# Recognition of a bacterial carrier domain by an antibody Fv

The starting design was an antibody Fv modelled against a bacterial carrier domain-containing protein, with both of its variable domains resting on a surface of helices and loops. All structures and binding effects described here were predicted by computation, and none was measured in a laboratory.

Target sequence: MTNEEITGKVQEIFRDVFQAPELVINPEMTANDVDKWDSLTHLTMIARVEEAFGFRFKLKEMVKMKNVGDMLIIINEKVNA

Starting design: VH: QVQLQESGPGLVKPSETLSLTCTVSGFSLDNLNMHWVRQAPGKGLEWLGVIYQGILTFYNTPFTSRLTISVDTSKNQFSLKLSSVTAADTAVYYCARRDGSSEDHWGQGTLVTVSS VL: EIVLTQSPDFQSVTPKEKVTITCRASQSVSRSLHWYQQKPDQSPKLLIKHISELQSGIPSRFSGSGSGTDFTLTINSLEAEDAATYYCQQSLSSPLTFGQGTKLEIK

Predicted complex (target, then binder):
Amino acid sequence: MTNEEITGKVQEIFRDVFQAPELVINPEMTANDVDKWDSLTHLTMIARVEEAFGFRFKLKEMVKMKNVGDMLIIINEKVNA
Amino acid sequence: QVQLQESGPGLVKPSETLSLTCTVSGFSLDNLNMHWVRQAPGKGLEWLGVIYQGILTFYNTPFTSRLTISVDTSKNQFSLKLSSVTAADTAVYYCARRDGSSEDHWGQGTLVTVSS
Amino acid sequence: EIVLTQSPDFQSVTPKEKVTITCRASQSVSRSLHWYQQKPDQSPKLLIKHISELQSGIPSRFSGSGSGTDFTLTINSLEAEDAATYYCQQSLSSPLTFGQGTKLEIK
Repeated sequence: MTNEEITGKVQEIFRDVFQAPELVINPEMTANDVDKWDSLTHLTMIARVEEAFGFRFKLKEMVKMKNVGDMLIIINEKVNA
Repeated sequence: QVQLQESGPGLVKPSETLSLTCTVSGFSLDNLNMHWVRQAPGKGLEWLGVIYQGILTFYNTPFTSRLTISVDTSKNQFSLKLSSVTAADTAVYYCARRDGSSEDHWGQGTLVTVSS
Repeated sequence: EIVLTQSPDFQSVTPKEKVTITCRASQSVSRSLHWYQQKPDQSPKLLIKHISELQSGIPSRFSGSGSGTDFTLTINSLEAEDAATYYCQQSLSSPLTFGQGTKLEIK
């Protein structure tokens, strides 16, 4: 699975969960950048990503994740391992 | 003490490829991020793209087919290549990074003129 | 793509006056609106991040406000060194975009 394919899937999840249908993600995006990104929607988004890609984030990965770019890299590692 | 310095040819002919490097002093393996921004003479700032952690690239839409951003970690250098240039690509080109502690670092910029 | 439109394009100002620059986004950028200063022949410098977060080393006469699509940069009591071009920039959606710039000159 390419980085472009991973990015596209995550973008659709973000658009739905954060109610932002025209959002185009970028790697430095954080919760500070998105109004509807709060503690609850964060958990919803994480669950949707785990379901879409068929894995679970480890606690260490969750703690190190600073932005969307870190998430995309972790997803790539998990799905292409 | 991060310092960024762009370098490349000052003059490029139309239809050729513009190639630039951004050399980073104080380079760290835990920060392989670089944005490229340009500014046509007398005009505003235009974001070109970013490489994130040396892996992920995102390009501004008009440049998707012409632009390549990459890194060579052995040389502490980030690179920009823009193919099929025209006079509209004449600009000062900047490399820039924002580290995780919110410090903003920009190179001095390098003027590239596209002319026959 | 999110277009940022600044107003005014140009303003000639007297020292110690209050200066207001506006930035209007073509769609909501949430809190992802930042302000840069660019002095002649220099690289851009980040002044304010996320609407109102003043960056380290930036004088307190600079402030930012706004929400959604309408944002304002304010310079309370302008100083001669503030002569520059000011840009708003959004980072909510790729591509990242800048406003067209507002040039301030000292009378």

Residues are numbered sequentially along each chain, not by an antibody convention.

The heavy chain bound mainly through CDR-H2, where Y52, L56 and F58 covered a target patch that included P27, G69, L72 and I73. The light chain followed the target from L23 to D35, with CDR-L3 along V24 and N26, and CDR-L1 and CDR-L2 facing the polar region around N32 and D33. This design was the first baseline, the running best against which a round was judged.

## Round 1: light-chain S30R

Light-chain S30R was predicted to bind worse than the baseline and was set aside. The serine had lain against target V34 and D35 and hydrogen-bonded to the D35 backbone. Arginine instead formed a salt bridge with D35 and bonded to the backbone of target N32. Some contacts appeared elsewhere, but heavy-chain H35 and V50 lost their hold on target E28 and P27, suggesting that the new charge pair came at the expense of the wider fit.

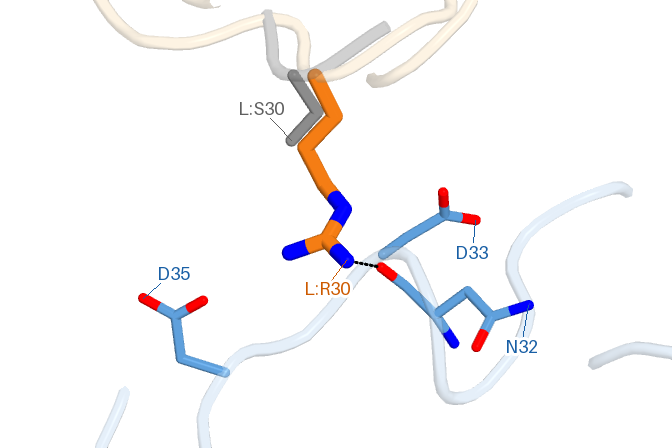
Light-chain S30R near target N32, D33 and D35, with the old binder laid onto the new pose, the old side chain gray, the new one orange and target residues blue. In every panel, a dashed line is a polar contact in that particular model; some don't hold up in repeat predictions, and the text doesn't count them.

## Round 2: heavy-chain F58L

Predicted affinity decreased with heavy-chain F58L, so phenylalanine stayed. Its ring had rested on target T7 and P27, whereas leucine only grazed P27. Nearby heavy-chain L56 also lost contact with target G69 and I73. Aromatic faces suit proline rings, and the smaller side chain probably supported this patch less well.

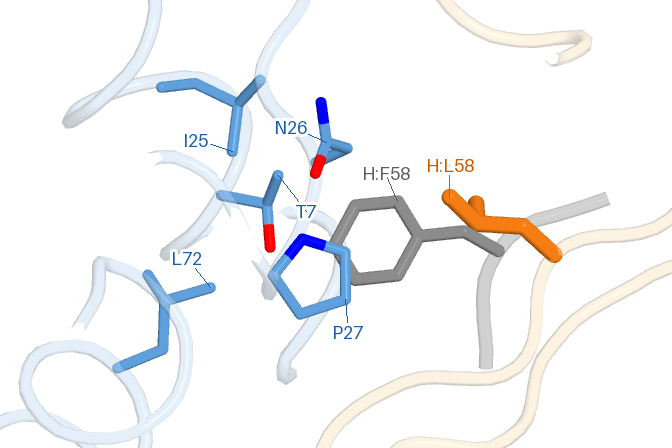
Heavy-chain F58L with target T7, I25, N26, P27 and L72.

## Round 3: light-chain S30A

Light-chain S30A was predicted to be deleterious and was not kept. Lacking the hydroxyl, alanine made only faint contact with target D33 and D35, and light-chain R31 lost its hydrogen bond to target N32. Both alanine and arginine had given up the bond to the D35 backbone, which may explain the preference for serine.

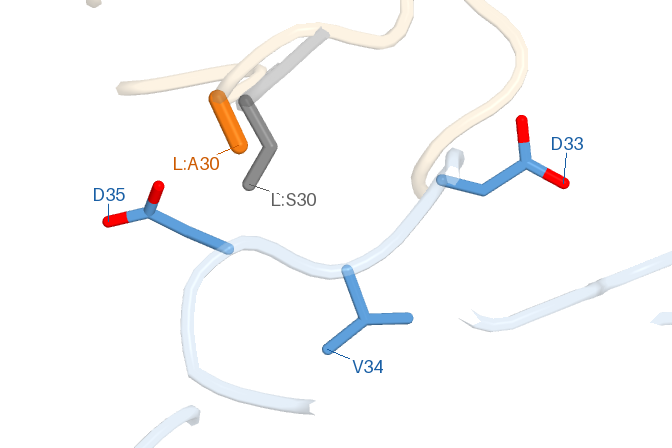
Light-chain S30A beside target D33, V34 and D35.

## Round 4: heavy-chain L56V

The predicted effect of heavy-chain L56V was strongly negative, and the baseline stood. Leucine had reached target N3, G69, L72 and I73. The variant could not be placed reliably on the target, so its contacts were unknown. Valine is also hydrophobic, but it is shorter and branches nearer the backbone, and it may have been unable to span this patch.

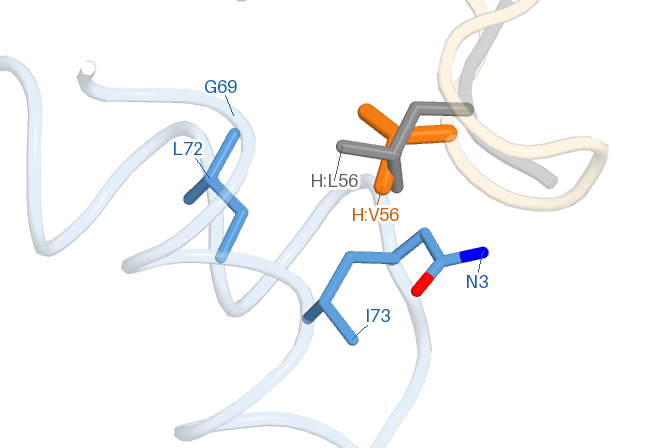
Heavy-chain L56V with target N3, G69, L72 and I73.

## Round 5: heavy-chain Y52L

With heavy-chain Y52L, the Fv was predicted to bind far worse, and the substitution was discarded. Tyrosine had fitted among target P27, E28, N67, G69, D70 and I73 while hydrogen-bonding to N67 and D70. No dependable structure emerged for the variant complex. Leucine offers neither a broad ring nor a hydroxyl, and either loss could have mattered.

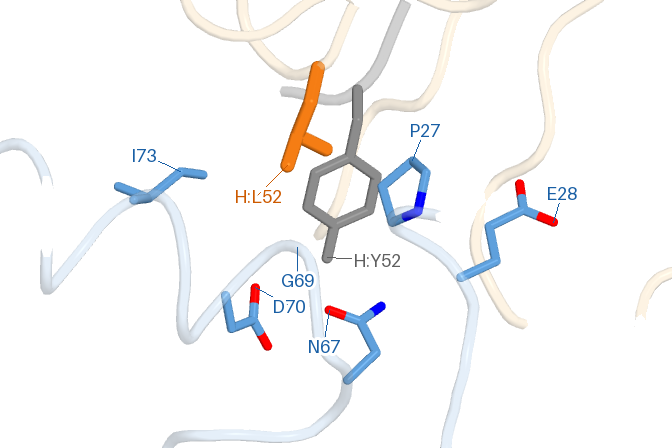
Heavy-chain Y52L among target P27, E28, N67, G69, D70 and I73.

## Round 6: heavy-chain N33R

Heavy-chain N33R decreased predicted affinity and was dropped. Asparagine had only brushed target E28. Arginine formed a salt bridge with it, but heavy-chain Y52 lost its contact with the same glutamate. The new pairing may not have repaid that disturbance and the cost of removing water from the charges.

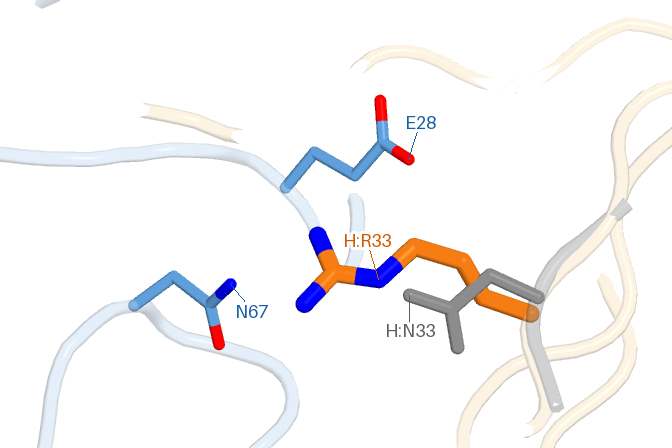
Heavy-chain N33R near target E28 and N67.

## Round 7: light-chain S93V

Light-chain S93V was predicted to be highly deleterious, so serine remained. It had hydrogen-bonded to the backbone of target V24, next to a main-chain bond between light-chain S94 and that same residue. The variant's binding geometry was uncertain. A valine side chain cannot make the serine's bond, and its branching may also have crowded the closely paired backbones.

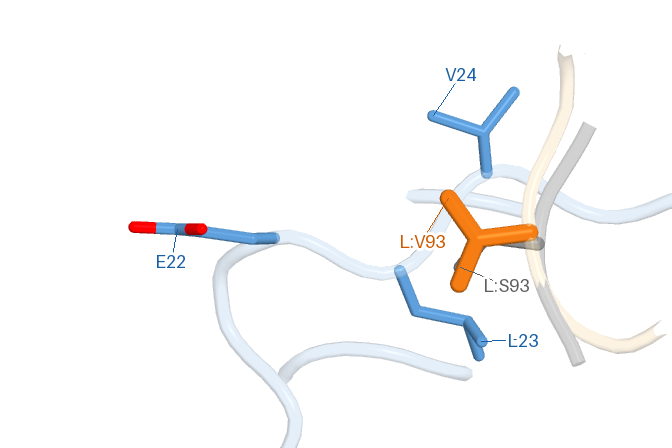
Light-chain S93V, laid onto the earlier design's pose, with target E22, L23 and V24.

## Round 8: light-chain H50Q

Light-chain H50Q was predicted to be about neutral, and the baseline kept its histidine. That residue had leaned on target N32 and hydrogen-bonded to D33, while glutamine hardly engaged either. Light-chain R31 also lost its bond to N32. In possible compensation, heavy-chain Q53 gained a hydrogen bond to target D70, and light-chain L92 met target D33.

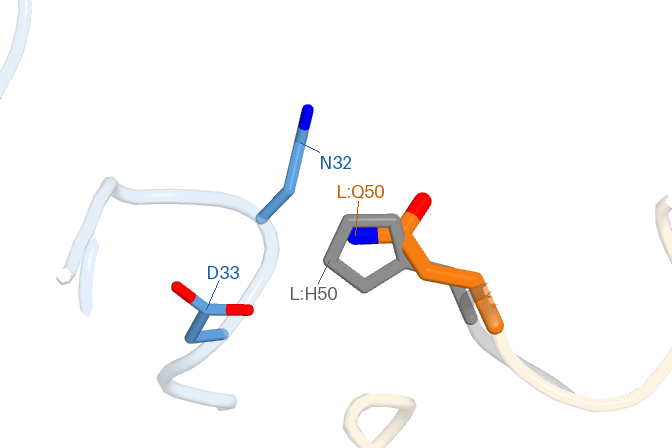
Light-chain H50Q beside target N32 and D33.

## Round 9: heavy-chain Y52L with light-chain S32N/S93F

Predicted affinity decreased sharply when heavy-chain Y52L was combined with light-chain S32N/S93F, and none was retained. Besides the tyrosine, the set replaced serines that had hydrogen-bonded to target D33 and the V24 backbone. The complex could not be modelled with confidence. Y52L had been very damaging alone, so the result said little about the light-chain substitutions.

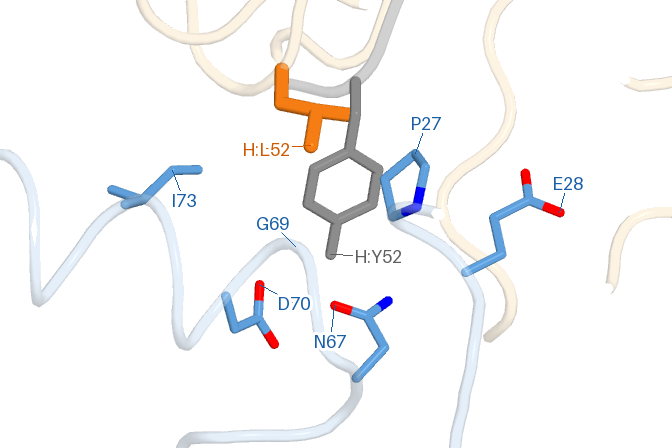
Heavy-chain Y52L with target P27, E28, N67, G69, D70 and I73.

## Round 10: heavy-chain I55N

The heavy-chain I55N variant was predicted to bind much worse and was rejected. Isoleucine had made only marginal contact with target N3 and I73, and the variant had no reliable placement. These contacts did not explain so large an effect, although a polar residue here might have altered the shape of CDR-H2.

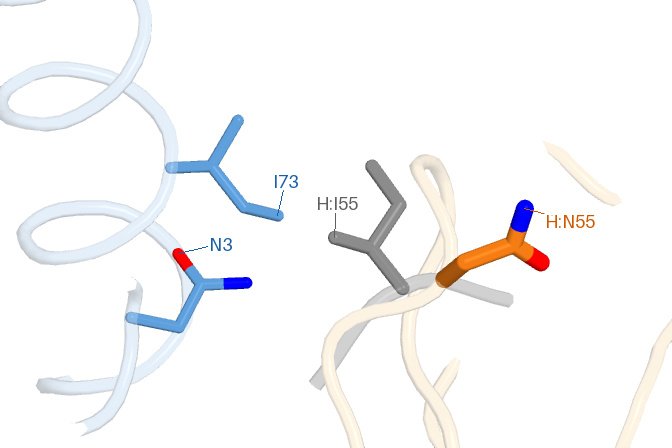
Heavy-chain I55N near target N3 and I73.

## Round 11: heavy-chain Y52L with light-chain Q27N/R31Y

Heavy-chain Y52L together with light-chain Q27N/R31Y had a strongly negative predicted effect, leaving the baseline unchanged. Light-chain Q27 had skimmed target E22, and R31 had hydrogen-bonded to target N32. Where their replacements sat could not be established. Losing the heavy-chain tyrosine was again a plausible explanation by itself.

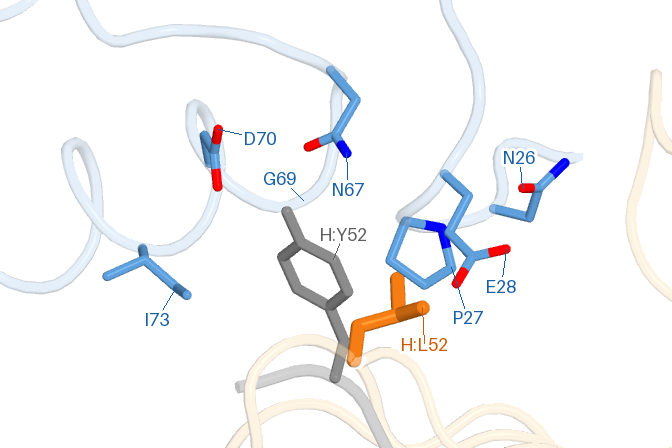
Heavy-chain Y52L, laid onto the earlier design's pose, with target residues including P27, E28, N67 and D70.

## Round 12: light-chain L92F

Light-chain L92F was predicted to bind far better and became the baseline. Phenylalanine lay against target L23 and V34, just as leucine had, so new partners did not account for the gain. The larger, flatter side chain probably covered this hydrophobic patch more completely.

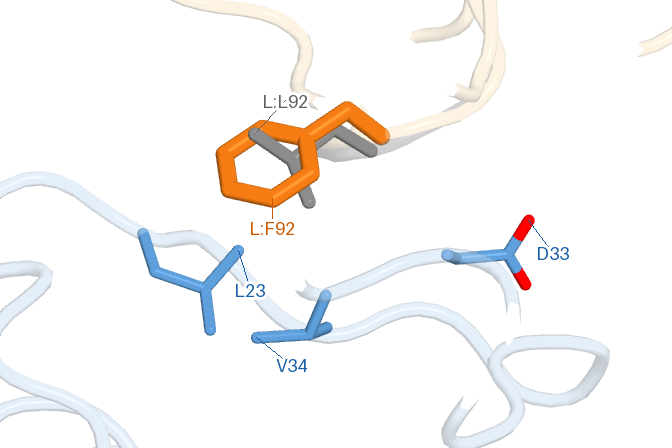
Light-chain L92F with target L23, D33 and V34.

## Round 13: heavy-chain V50W/Y52S with light-chain S30K

Adding heavy-chain V50W/Y52S and light-chain S30K to the new baseline was predicted to be severely deleterious, and the set was abandoned. It enlarged a valine that had touched target P27, removed the tyrosine ring and replaced the serine bonded to the target D35 backbone. No trustworthy arrangement was found. Crowding, lost packing and lost hydrogen bonds were all possible causes that could not be separated.

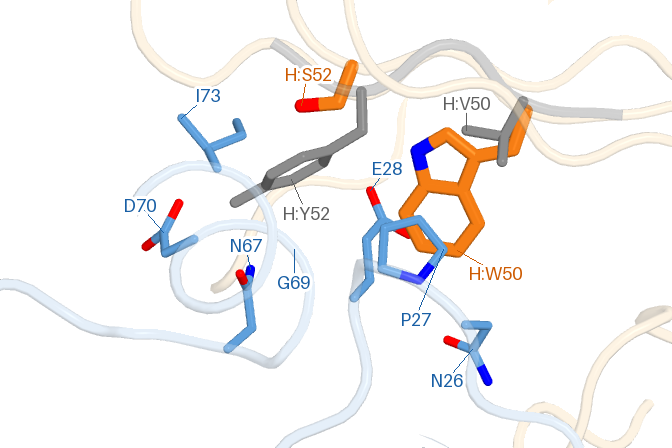
Heavy-chain V50W/Y52S, laid onto the earlier design's pose, with target residues including P27, E28, N67 and D70.

## Round 14: heavy-chain G100S

The predicted effect of heavy-chain G100S was negative, and the baseline stood. This CDR-H3 glycine had no persistent contact with the target, and serine only just reached target K66. The contacts offered no clear explanation.

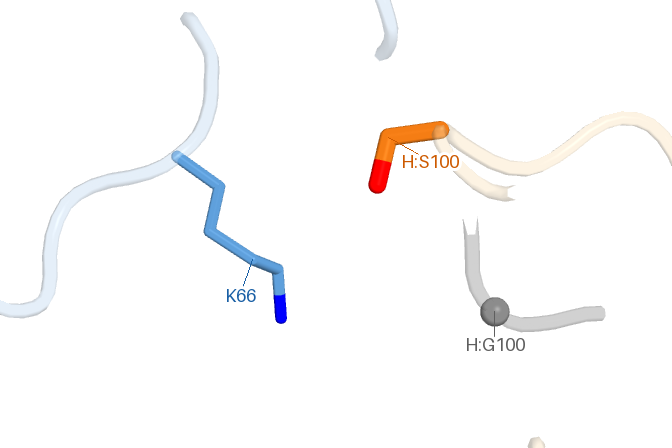
Heavy-chain G100S near target K66, with the old binder laid onto the new pose.

## Round 15: light-chain S32A

Predicted affinity increased with light-chain S32A, which joined L92F in the baseline. Serine had hydrogen-bonded to both the side chain and backbone of target D33. Alanine gave up those bonds but still sat against D33, and neighbouring light-chain R31 gained a main-chain hydrogen bond to the D33 backbone. Removing the hydroxyl may have let the backbones settle into a better pairing.

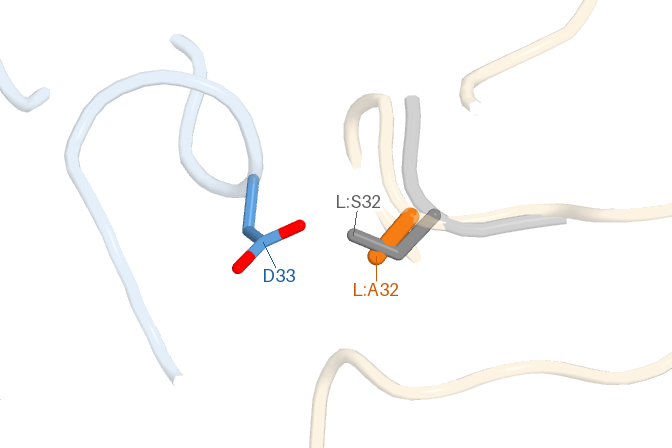
Light-chain S32A beside target D33.

## Round 16: heavy-chain G100S with light-chain Q27L/S91R

Heavy-chain G100S with light-chain Q27L/S91R was predicted to be beneficial, and all three substitutions were carried forward. Light-chain R91 kept the serine's main-chain bond to target N26 and added a salt bridge with target E28. Light-chain L27 made fuller contact with target E22 than glutamine had, and the backbone of light-chain F92 gained a bond to N26. Heavy-chain S100 made no lasting contact and had been unfavorable alone. The light-chain pair was therefore the likelier source of the gain, though neither substitution was tested separately.

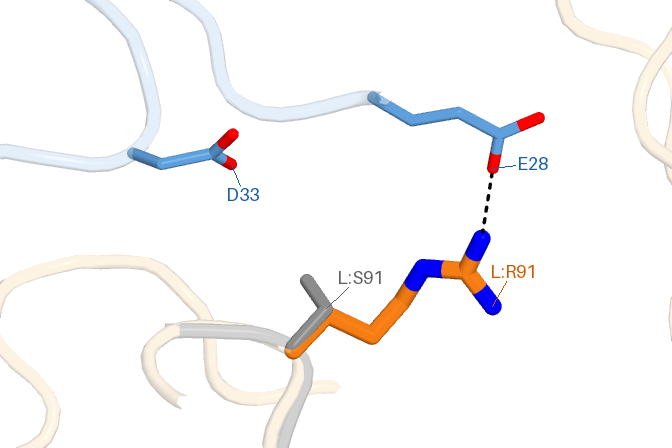
Light-chain S91R with target E28 and D33.

## The resulting design

The best design carried heavy-chain G100S and light-chain Q27L/S32A/S91R/L92F. It was predicted to bind far better than the start, and its interface was modelled with confidence.

Final design: VH: QVQLQESGPGLVKPSETLSLTCTVSGFSLDNLNMHWVRQAPGKGLEWLGVIYQGILTFYNTPFTSRLTISVDTSKNQFSLKLSSVTAADTAVYYCARRDSSSEDHWGQGTLVTVSS VL: EIVLTQSPDFQSVTPKEKVTITCRASLSVSRALHWYQQKPDQSPKLLIKHISELQSGIPSRFSGSGSGTDFTLTINSLEAEDAATYYCQQRFSSPLTFGQGTKLEIK

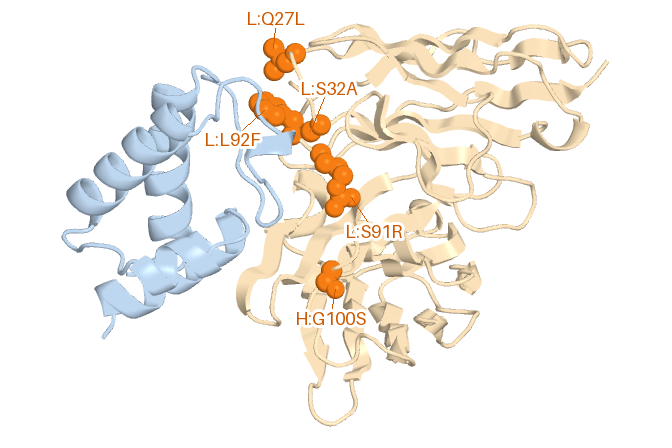
The whole final complex, with the target pale blue, the binder pale orange and side chains that differ from the start as orange spheres.

## What this target wants from a binder

On the heavy chain, the predictions favored an intact aromatic and hydrophobic CDR-H2: Y52 to cover target P27 and bond to N67 and D70, F58 beside P27, and the reach of L56 toward target L72 and I73. Smaller side chains at these positions were disfavored, as was asparagine in place of I55.

On the light chain, they favored an aromatic ring at position 92 against target L23 and V34, the largest predicted gain from a single substitution. Small residues suited the places where the backbones met, with serine at 30 and 93 and alanine at 32. Leucine at 27 and arginine at 91, facing target E22 and E28, were supported only as part of a combination.

The predictions did not favor adding positive charge at every acidic site. Arginine at light-chain 30 or heavy-chain 33 formed a salt bridge, yet other contacts were lost and predicted affinity decreased. The salt bridge that accompanied a predicted gain was one that left the existing packing and backbone hydrogen bonds in place.